Side-chain changes in a minibinder designed against a bacterial endonuclease

Target endonuclease: MENLKKIKYTELNSKQKENYNFHKVASSLADYGFNSLRLNDDWQGADFIAINGDDMMKIQLKGRFTVDKKYINKEIYIAFIENDVIKLYRHDDAVAELPDNIKNSSSWSEFGGYSWGKTPKIYNSIIKEL

Starting binder, 88 residues: NNKNAGKRLMTDKDIDEFLERLRKAGAGAKLLSVIRQVYQNMKAQGLLNQPLTVIAMILKSAAKHDGYSEETVQKFRKIVKEASETFQ

Structure prediction before any mutation:
């Protein structure tokens, strides 16, 4: 099977990375009994909906641990991949513990968001590794 | 399944009629589109055993976050309740 060559993630464009992340996250959520239902348009900031019986998660895919004002009070979960580990967290829980230096940054105050190059250890307790 | 005695699964025609009732009650185009997309996804994946449960969760989220009036939210709840008397 000569067509089965592993890719390098860094060589993917942004839309290819989104598609890659969706399939990895959705596959991991299947181990927890969730079926992932992709949306054509954003609804309340979600890229897709994960369903298991009476449980529903509205999930936004990101490249890194991220907070954004547009997701506040929307009950959005964020999923991302860091060092080949699939991570999931409630966005509002991350905002509730936002450090003062980030609250005062121009990224947050002017542009309404912040992303970390490496997930801060203060957030370890709110992150589920899938 | 005793809870579902006398009830039937929604068909494509049933979902069309359900969405029209929601539209008349004040549901916006994006909400109607999301419900249809989720229904079609569940159908394609063989997950249409309890579609009304999922639709009710979507409507609850919309009632909470999408700026609908309390009057409109009550209409949504009535539509879901009435559908639950017929559908799984």
């Amino acid at each position: 099977m000569e067509n089965l060559k592993k890719i390098k993630y860094t060589e993917l464009n942004s839309k290819q990375k989104e598609n890659y992340n969706f399939h990895k996250v959705a596959s991991s959520l299947a181990d927890y009994g969730f079926n992932s239902l992709r949306l054509n348009d954003d609804w309340q900031g979600a890229d897709f909906i994960a369903i298991n019986g009476d449980d529903m998660m509205k999930i936004q895919l990101k490249g890194r641990f991220t907070v954004d004002k547009k997701y506040i009070n929307k009950e959005i979960y964020i999923a991302f991949i860091e060092n080949d580990v699939i991570k999931l967290y409630r966005h509002d829980d991350a905002v509730a513990e936002l450090p003062d230096n980030i609250k005062n940054s121009s990224s947050w105050s002017e542009f309404g968001g912040y992303s970390w190059g490496k997930t801060p250890k203060i957030y370890n307790s709110i992150i589920k590794e899938l | 399944n005793n809870k579902n005695a006398g009830k039937r699964l929604m068909t494509d025609k049933d979902i069309d009629e359900f969405l029209e009732r929601l539209r008349k009650a004040g549901a916006g185009a994006k909400l109607l589109s999301v419900i249809r997309q989720v229904y079609q996804n569940m159908k394609a994946q063989g997950l249409l055993n309890q579609p009304l449960t999922v639709i009710a969760m979507i409507l609850k989220s919309a009632a909470k976050h999408d700026g609908y009036s309390e009057e409109t939210v009550q209409k949504f709840r009535k539509i879901v309740k009435e559908a639950s008397e017929t559908f799984q």

The site covered target strand residues N35 to R38, I49, I51, M56 and K58, plus loops including L39 to Q44, G53 to D54 and N73 to E75. The binder's second helix lay along target S36 to W43, while its third helix and the adjoining loop reached target I51, M56, W43, Q44 and E75. Nothing here was measured in a lab: all structures and binding effects were computational predictions.

Each mutant was built on, and compared with, the best design so far, called the incumbent. Changes always refer to binder residues and came in groups, so explanations are inferences.

The first mutant, K30→Y, M42→I and D66→N, gave a large predicted loss. Y30 still packed against target W43, but I42 only grazed target L37, where methionine had rested. In the loop after helix 3, N66 kept the hydrogen bond to target Q44 and lost the one to W43. A neutral amide may be a poorer partner for that tryptophan than a carboxylate.

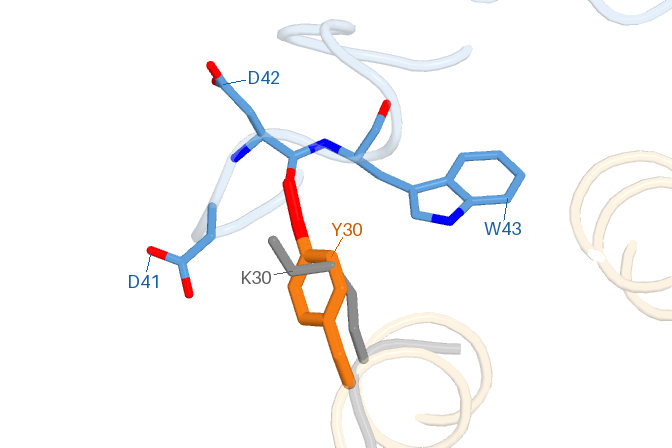
K30→Y beside target D41, D42 and W43, with the old side chain gray, the new one orange and target residues blue. Throughout, dashed lines are the polar contacts of just the one model drawn; the discussion ignores those that don't recur across predictions.

A62→M with K64→H, both in helix 3, scored below the incumbent. M62 reached target W43, but the shorter, mostly neutral H64 gave up lysine's salt bridge to target E75. Binder S61 and D66 also lost hydrogen bonds to target Q44 and W43, respectively, suggesting that the methionine crowded its neighbors.

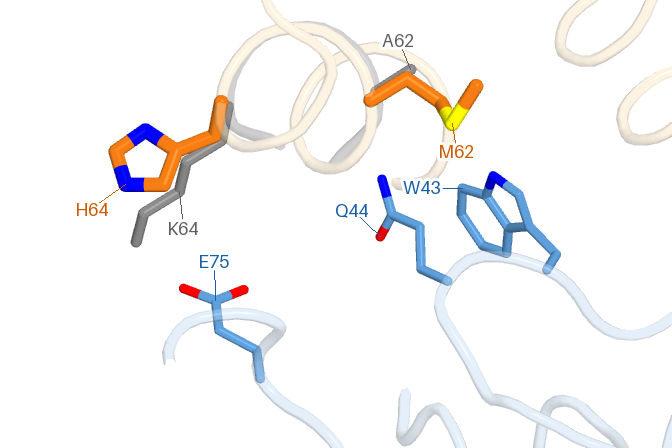
A62→M and K64→H with target W43, Q44 and E75.

The pair L47→V and V54→I was computed to be unfavorable. I54 packed on target I51 as valine had, while the shortened loop residue V47 nearly lost touch with target N35. Binder N41 and Q45 no longer hydrogen-bonded to the backbone of target R38 and S36, so that edge may have loosened.

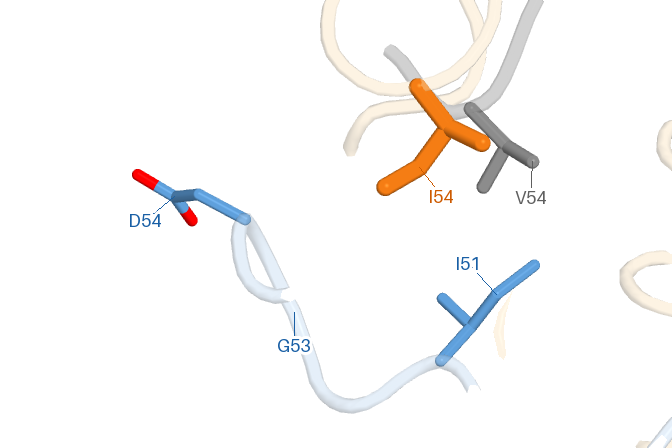
V54→I near target I51, G53 and D54.

Combining Q45→K, L47→A, V54→F and I58→V scored far below the incumbent. F54 and V58 stayed against target I51 and W43, and binder S33 found a hydrogen bond to target D41. However, K45 dropped the bond to the target S36 backbone, A47 left target N35, and binder N41 released target R38, again weakening contact with that strand.

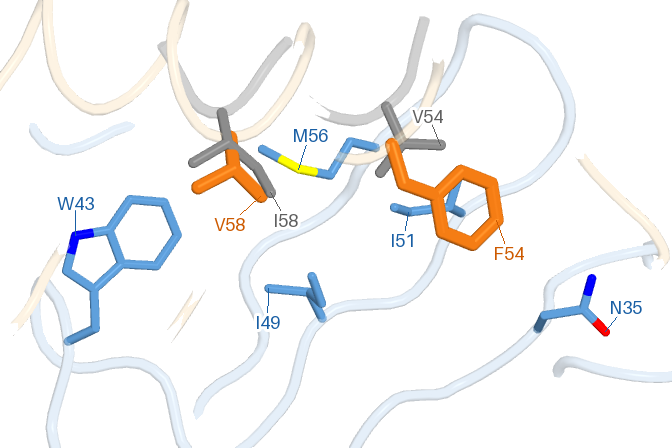
I58→V and V54→F among target N35, W43, I49, I51 and M56.

K30→H with V73→T produced a predicted gain and became the incumbent. Like lysine, H30 in helix 2 hydrogen-bonded to the target D42 backbone and packed on W43. Position 73, in helix 4, had no lasting target contact before or after. The contacts did not explain the gain.

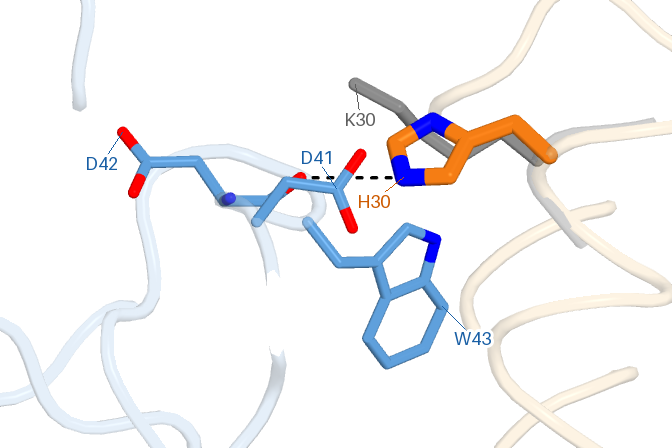
K30→H alongside target D41, D42 and W43.

N41→Q, M57→L, I58→V and D66→E together scored above the incumbent, and all were carried forward. Q41 packed on target L37 and R38, though asparagine's backbone hydrogen bond was absent in this model. L57 stayed on target D54 and M56, V58 stayed on target W43, and E66 preserved the hydrogen bonds to target W43 and Q44. These conservative swaps may have refined the fit, but none could be credited individually.

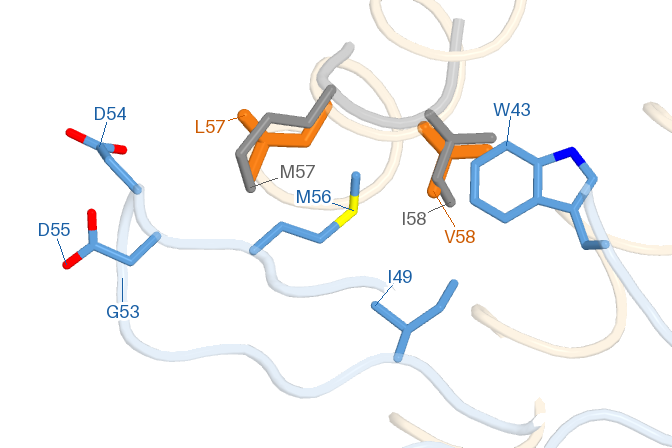
M57→L and I58→V with target W43, I49 and G53 to M56.

A mutant carrying V34→K, Q37→L and A62→I was computed to be strongly unfavorable. L37 touched target L39 but could not replace glutamine's hydrogen bonds to target N40. K34 bonded to the target D42 backbone, and both it and I62 packed on target W43. Meanwhile binder H30 lost both of those partners and binder S61 lost W43, as though the larger newcomers had displaced them.

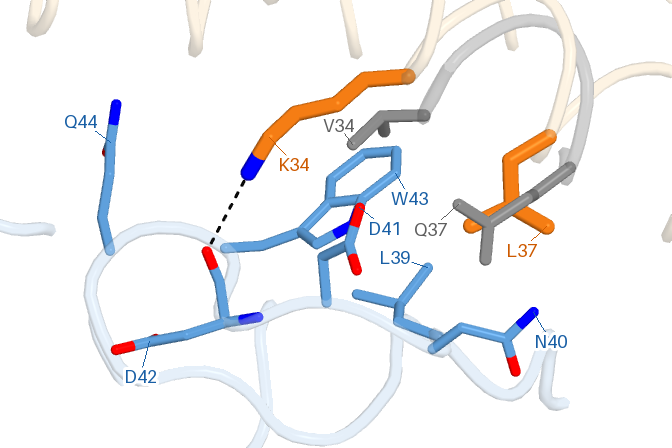
Q37→L and V34→K along target L39 to Q44.

With V34→A, V38→Q and S61→A came a large predicted loss. The complex could not be placed reliably, so the new contacts were unknown. The changes trimmed a side chain resting on target W43, put a polar group near target L37, L39 and I49, and removed a hydroxyl that had bonded to target Q44 and K58. Any of these could have mattered.

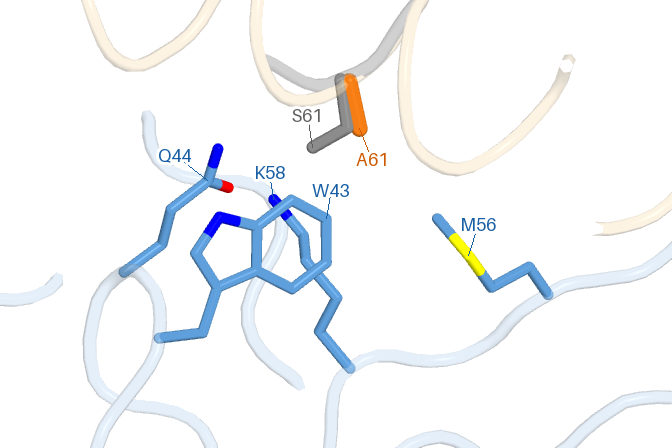
S61→A, overlaid on the earlier design's pose, with target W43, Q44, M56 and K58.

The loop changes Q50→F and E66→Y scored well below the incumbent, by a large margin. F50 added packing on target I51, and Y66 still hydrogen-bonded to target W43 and now to the Q44 backbone. Binder S61, however, lost its backbone bond to target Q44. The ring at 66 may have been too bulky for the arrangement that glutamate supported.

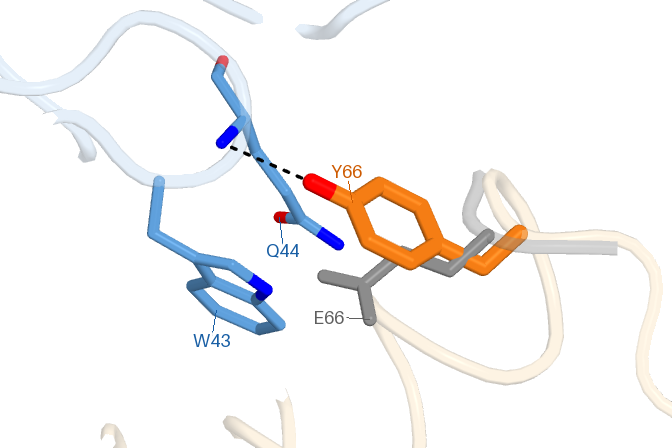
E66→Y next to target W43 and Q44.

Q41→N with H65→F was computed to be about neutral, and the incumbent stayed. N41 bonded to the target R38 backbone again. F65 packed on target Q44 and N73 to E75 without histidine's hydrogen bond to the N73 backbone, while binder K64 lost its packing on target E75. A flat ring may have been enough at 65, or the changes may have offset each other.

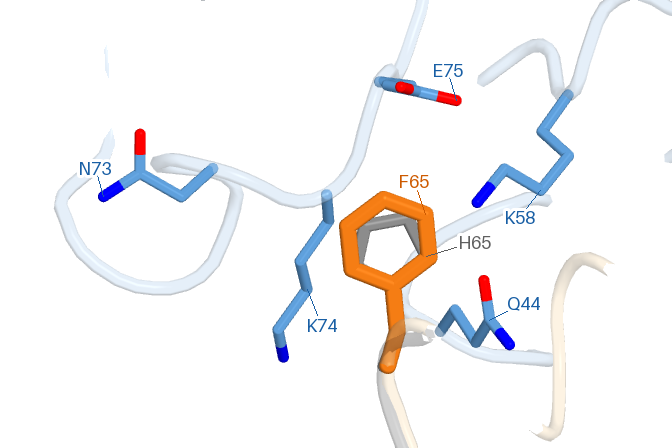
H65→F with target Q44, K58, N73, K74 and E75.

For L57→F and E66→R, the result was a predicted loss. F57 left target D54, kept M56 and reached I49 and K58. R66, longer and opposite in charge to glutamate, only brushed target W43 and Q44. Its missing hydrogen bonds, and binder H30's lost bond to target D42, plausibly outweighed the new packing.

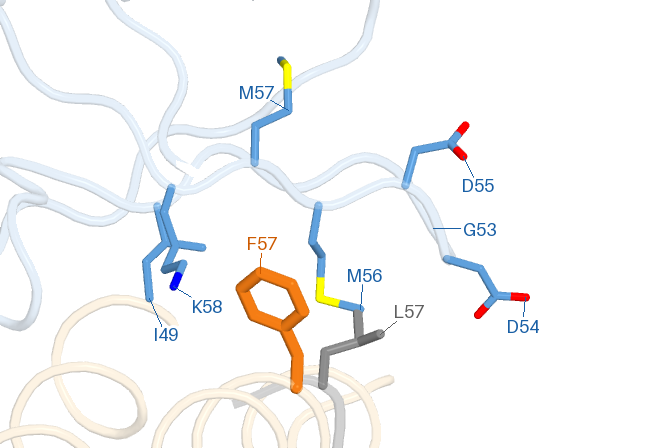
L57→F near target I49 and G53 to K58.

S61→E plus K64→Y scored below the incumbent. E61 formed a salt bridge with target K58 and packed on M56, but lost serine's side-chain bond to target Q44. Y64 abandoned target E75, and binder H65 stopped packing there too. The new ion pair apparently did not make up for these losses.

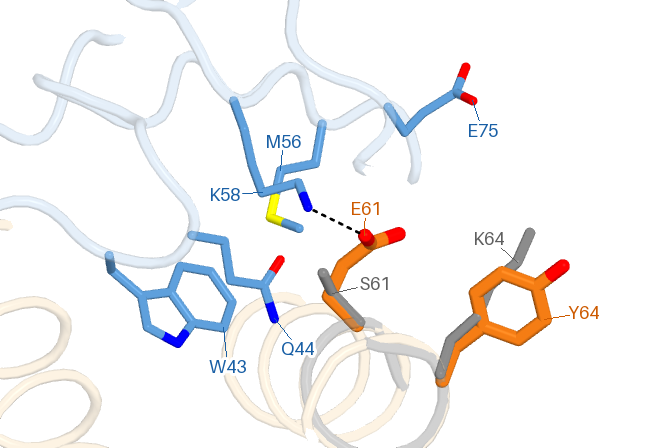
S61→E and K64→Y with target W43, Q44, M56, K58 and E75.

S61→P and H65→E were computed to be highly unfavorable together. P61 kept only its packing on target W43; proline has no hydroxyl or backbone NH and can distort a helix. E65 paired with target K74 but left N73 and E75. Binder H30, M42 and K64 also lost contacts, suggesting a wider shift.

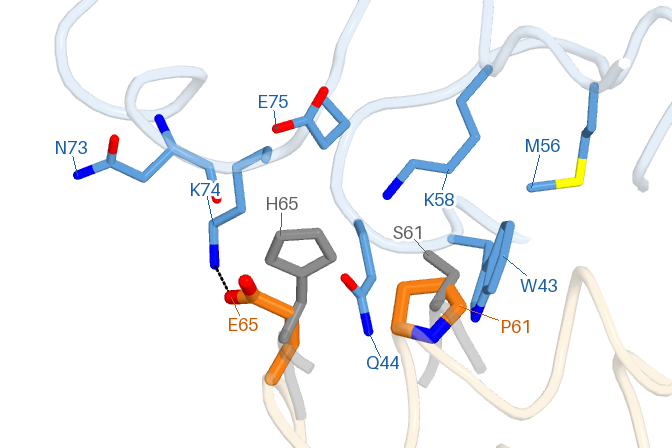
H65→E and S61→P among target W43, Q44, M56, K58 and N73 to E75.

The set V34→I, Q40→E and P51→L gave a predicted gain and took over as incumbent. I34 packed on target W43 as valine had, and binder H30 gained a hydrogen bond to target D41. Positions 40 and 51 had no persistent target contact before or after. Isoleucine may have filled the space by the tryptophan better, though effects on the binder's own fold were also possible.

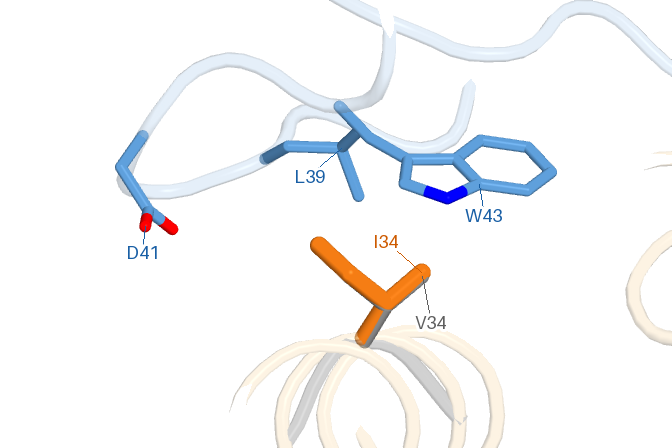
V34→I beside target L39, D41 and W43.

Q41→I, Q50→P and L57→Q led to a predicted loss. In the incumbent, Q41 now bonded to the target R38 backbone; I41 could not, and kept only the packing on target L37. P50 lost a faint contact with target I51 and G53. Q57 bonded to the target D54 backbone but set a polar group against M56, probably a poorer match than leucine.

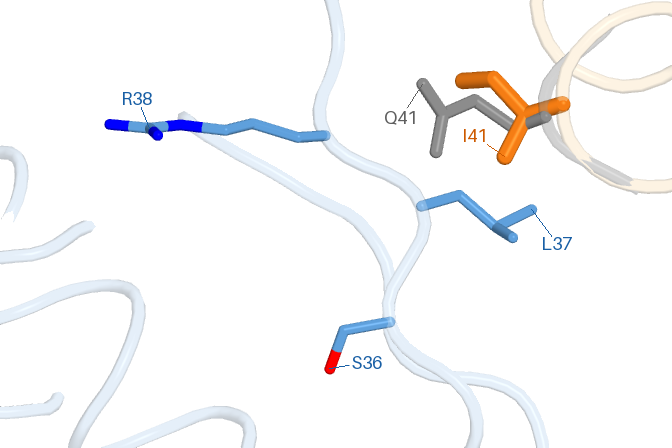
Q41→I along target S36, L37 and R38.

M42→Y with E66→W scored far below the incumbent. Y42 still packed on target L37, and W66 lay against target W43 and Q44 without glutamate's hydrogen bonds. Binder H65 gained a backbone bond to target Q44, but binder Q45 switched from target S36 to N35, and binder H30 lost target D41 and W43. The large rings probably disturbed the fit.

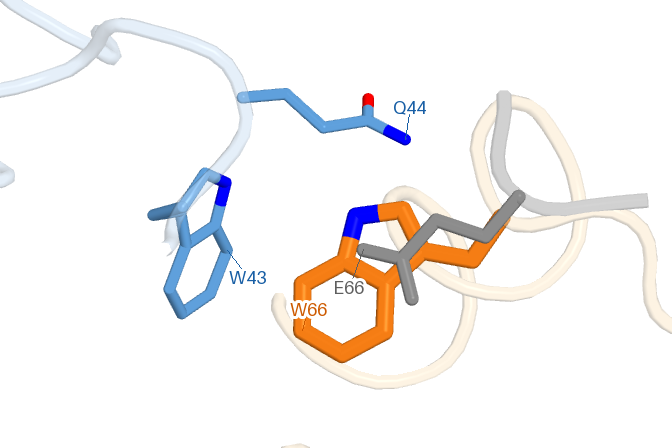
E66→W against target W43 and Q44.

The best design overall was the incumbent established by V34→I, Q40→E and P51→L, which also carried K30→H, V73→T, N41→Q, M57→L, I58→V and D66→E. It scored far above the start, with a confidently predicted interface.

Final binder: NNKNAGKRLMTDKDIDEFLERLRKAGAGAHLLSIIRQVYEQMKAQGLLNQLLTVIALVLKSAAKHEGYSEETTQKFRKIVKEASETFQ

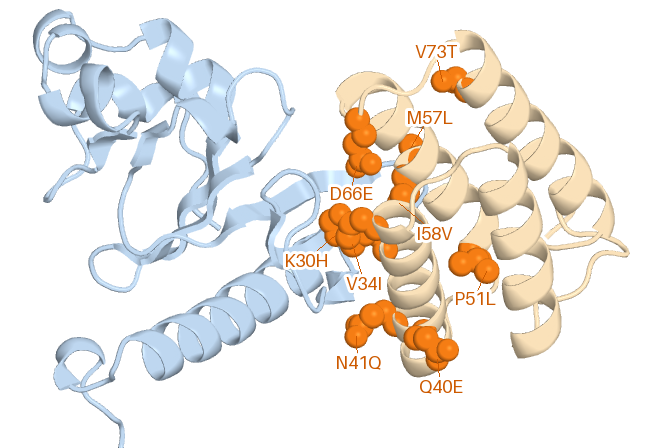
The whole final complex, with the target pale blue, the binder pale orange and side chains differing from the start as orange spheres.

For this target, the predictions favored surrounding W43 with modest side chains: histidine at binder position 30, isoleucine at 34, valine at 58 and serine at 61. Serine also bonded to target Q44 and K58, and a carboxylate at binder 66 held target W43 and Q44. Along target N35 to N40, they favored amides at binder 37, 41 and 45 for backbone hydrogen bonds, with binder V38, M42 and L47 for packing. Binder V54 and L57 suited target I51 and M56. Target E75 was best served by lysine at binder 64, with a ring such as histidine at 65.

The predictions argued against bulk at binder 62, shortening 47, replacing 61 or 64, and removing the acid at 66, although none of these was tested alone. New packing or salt bridges generally did not pay when existing polar contacts were lost.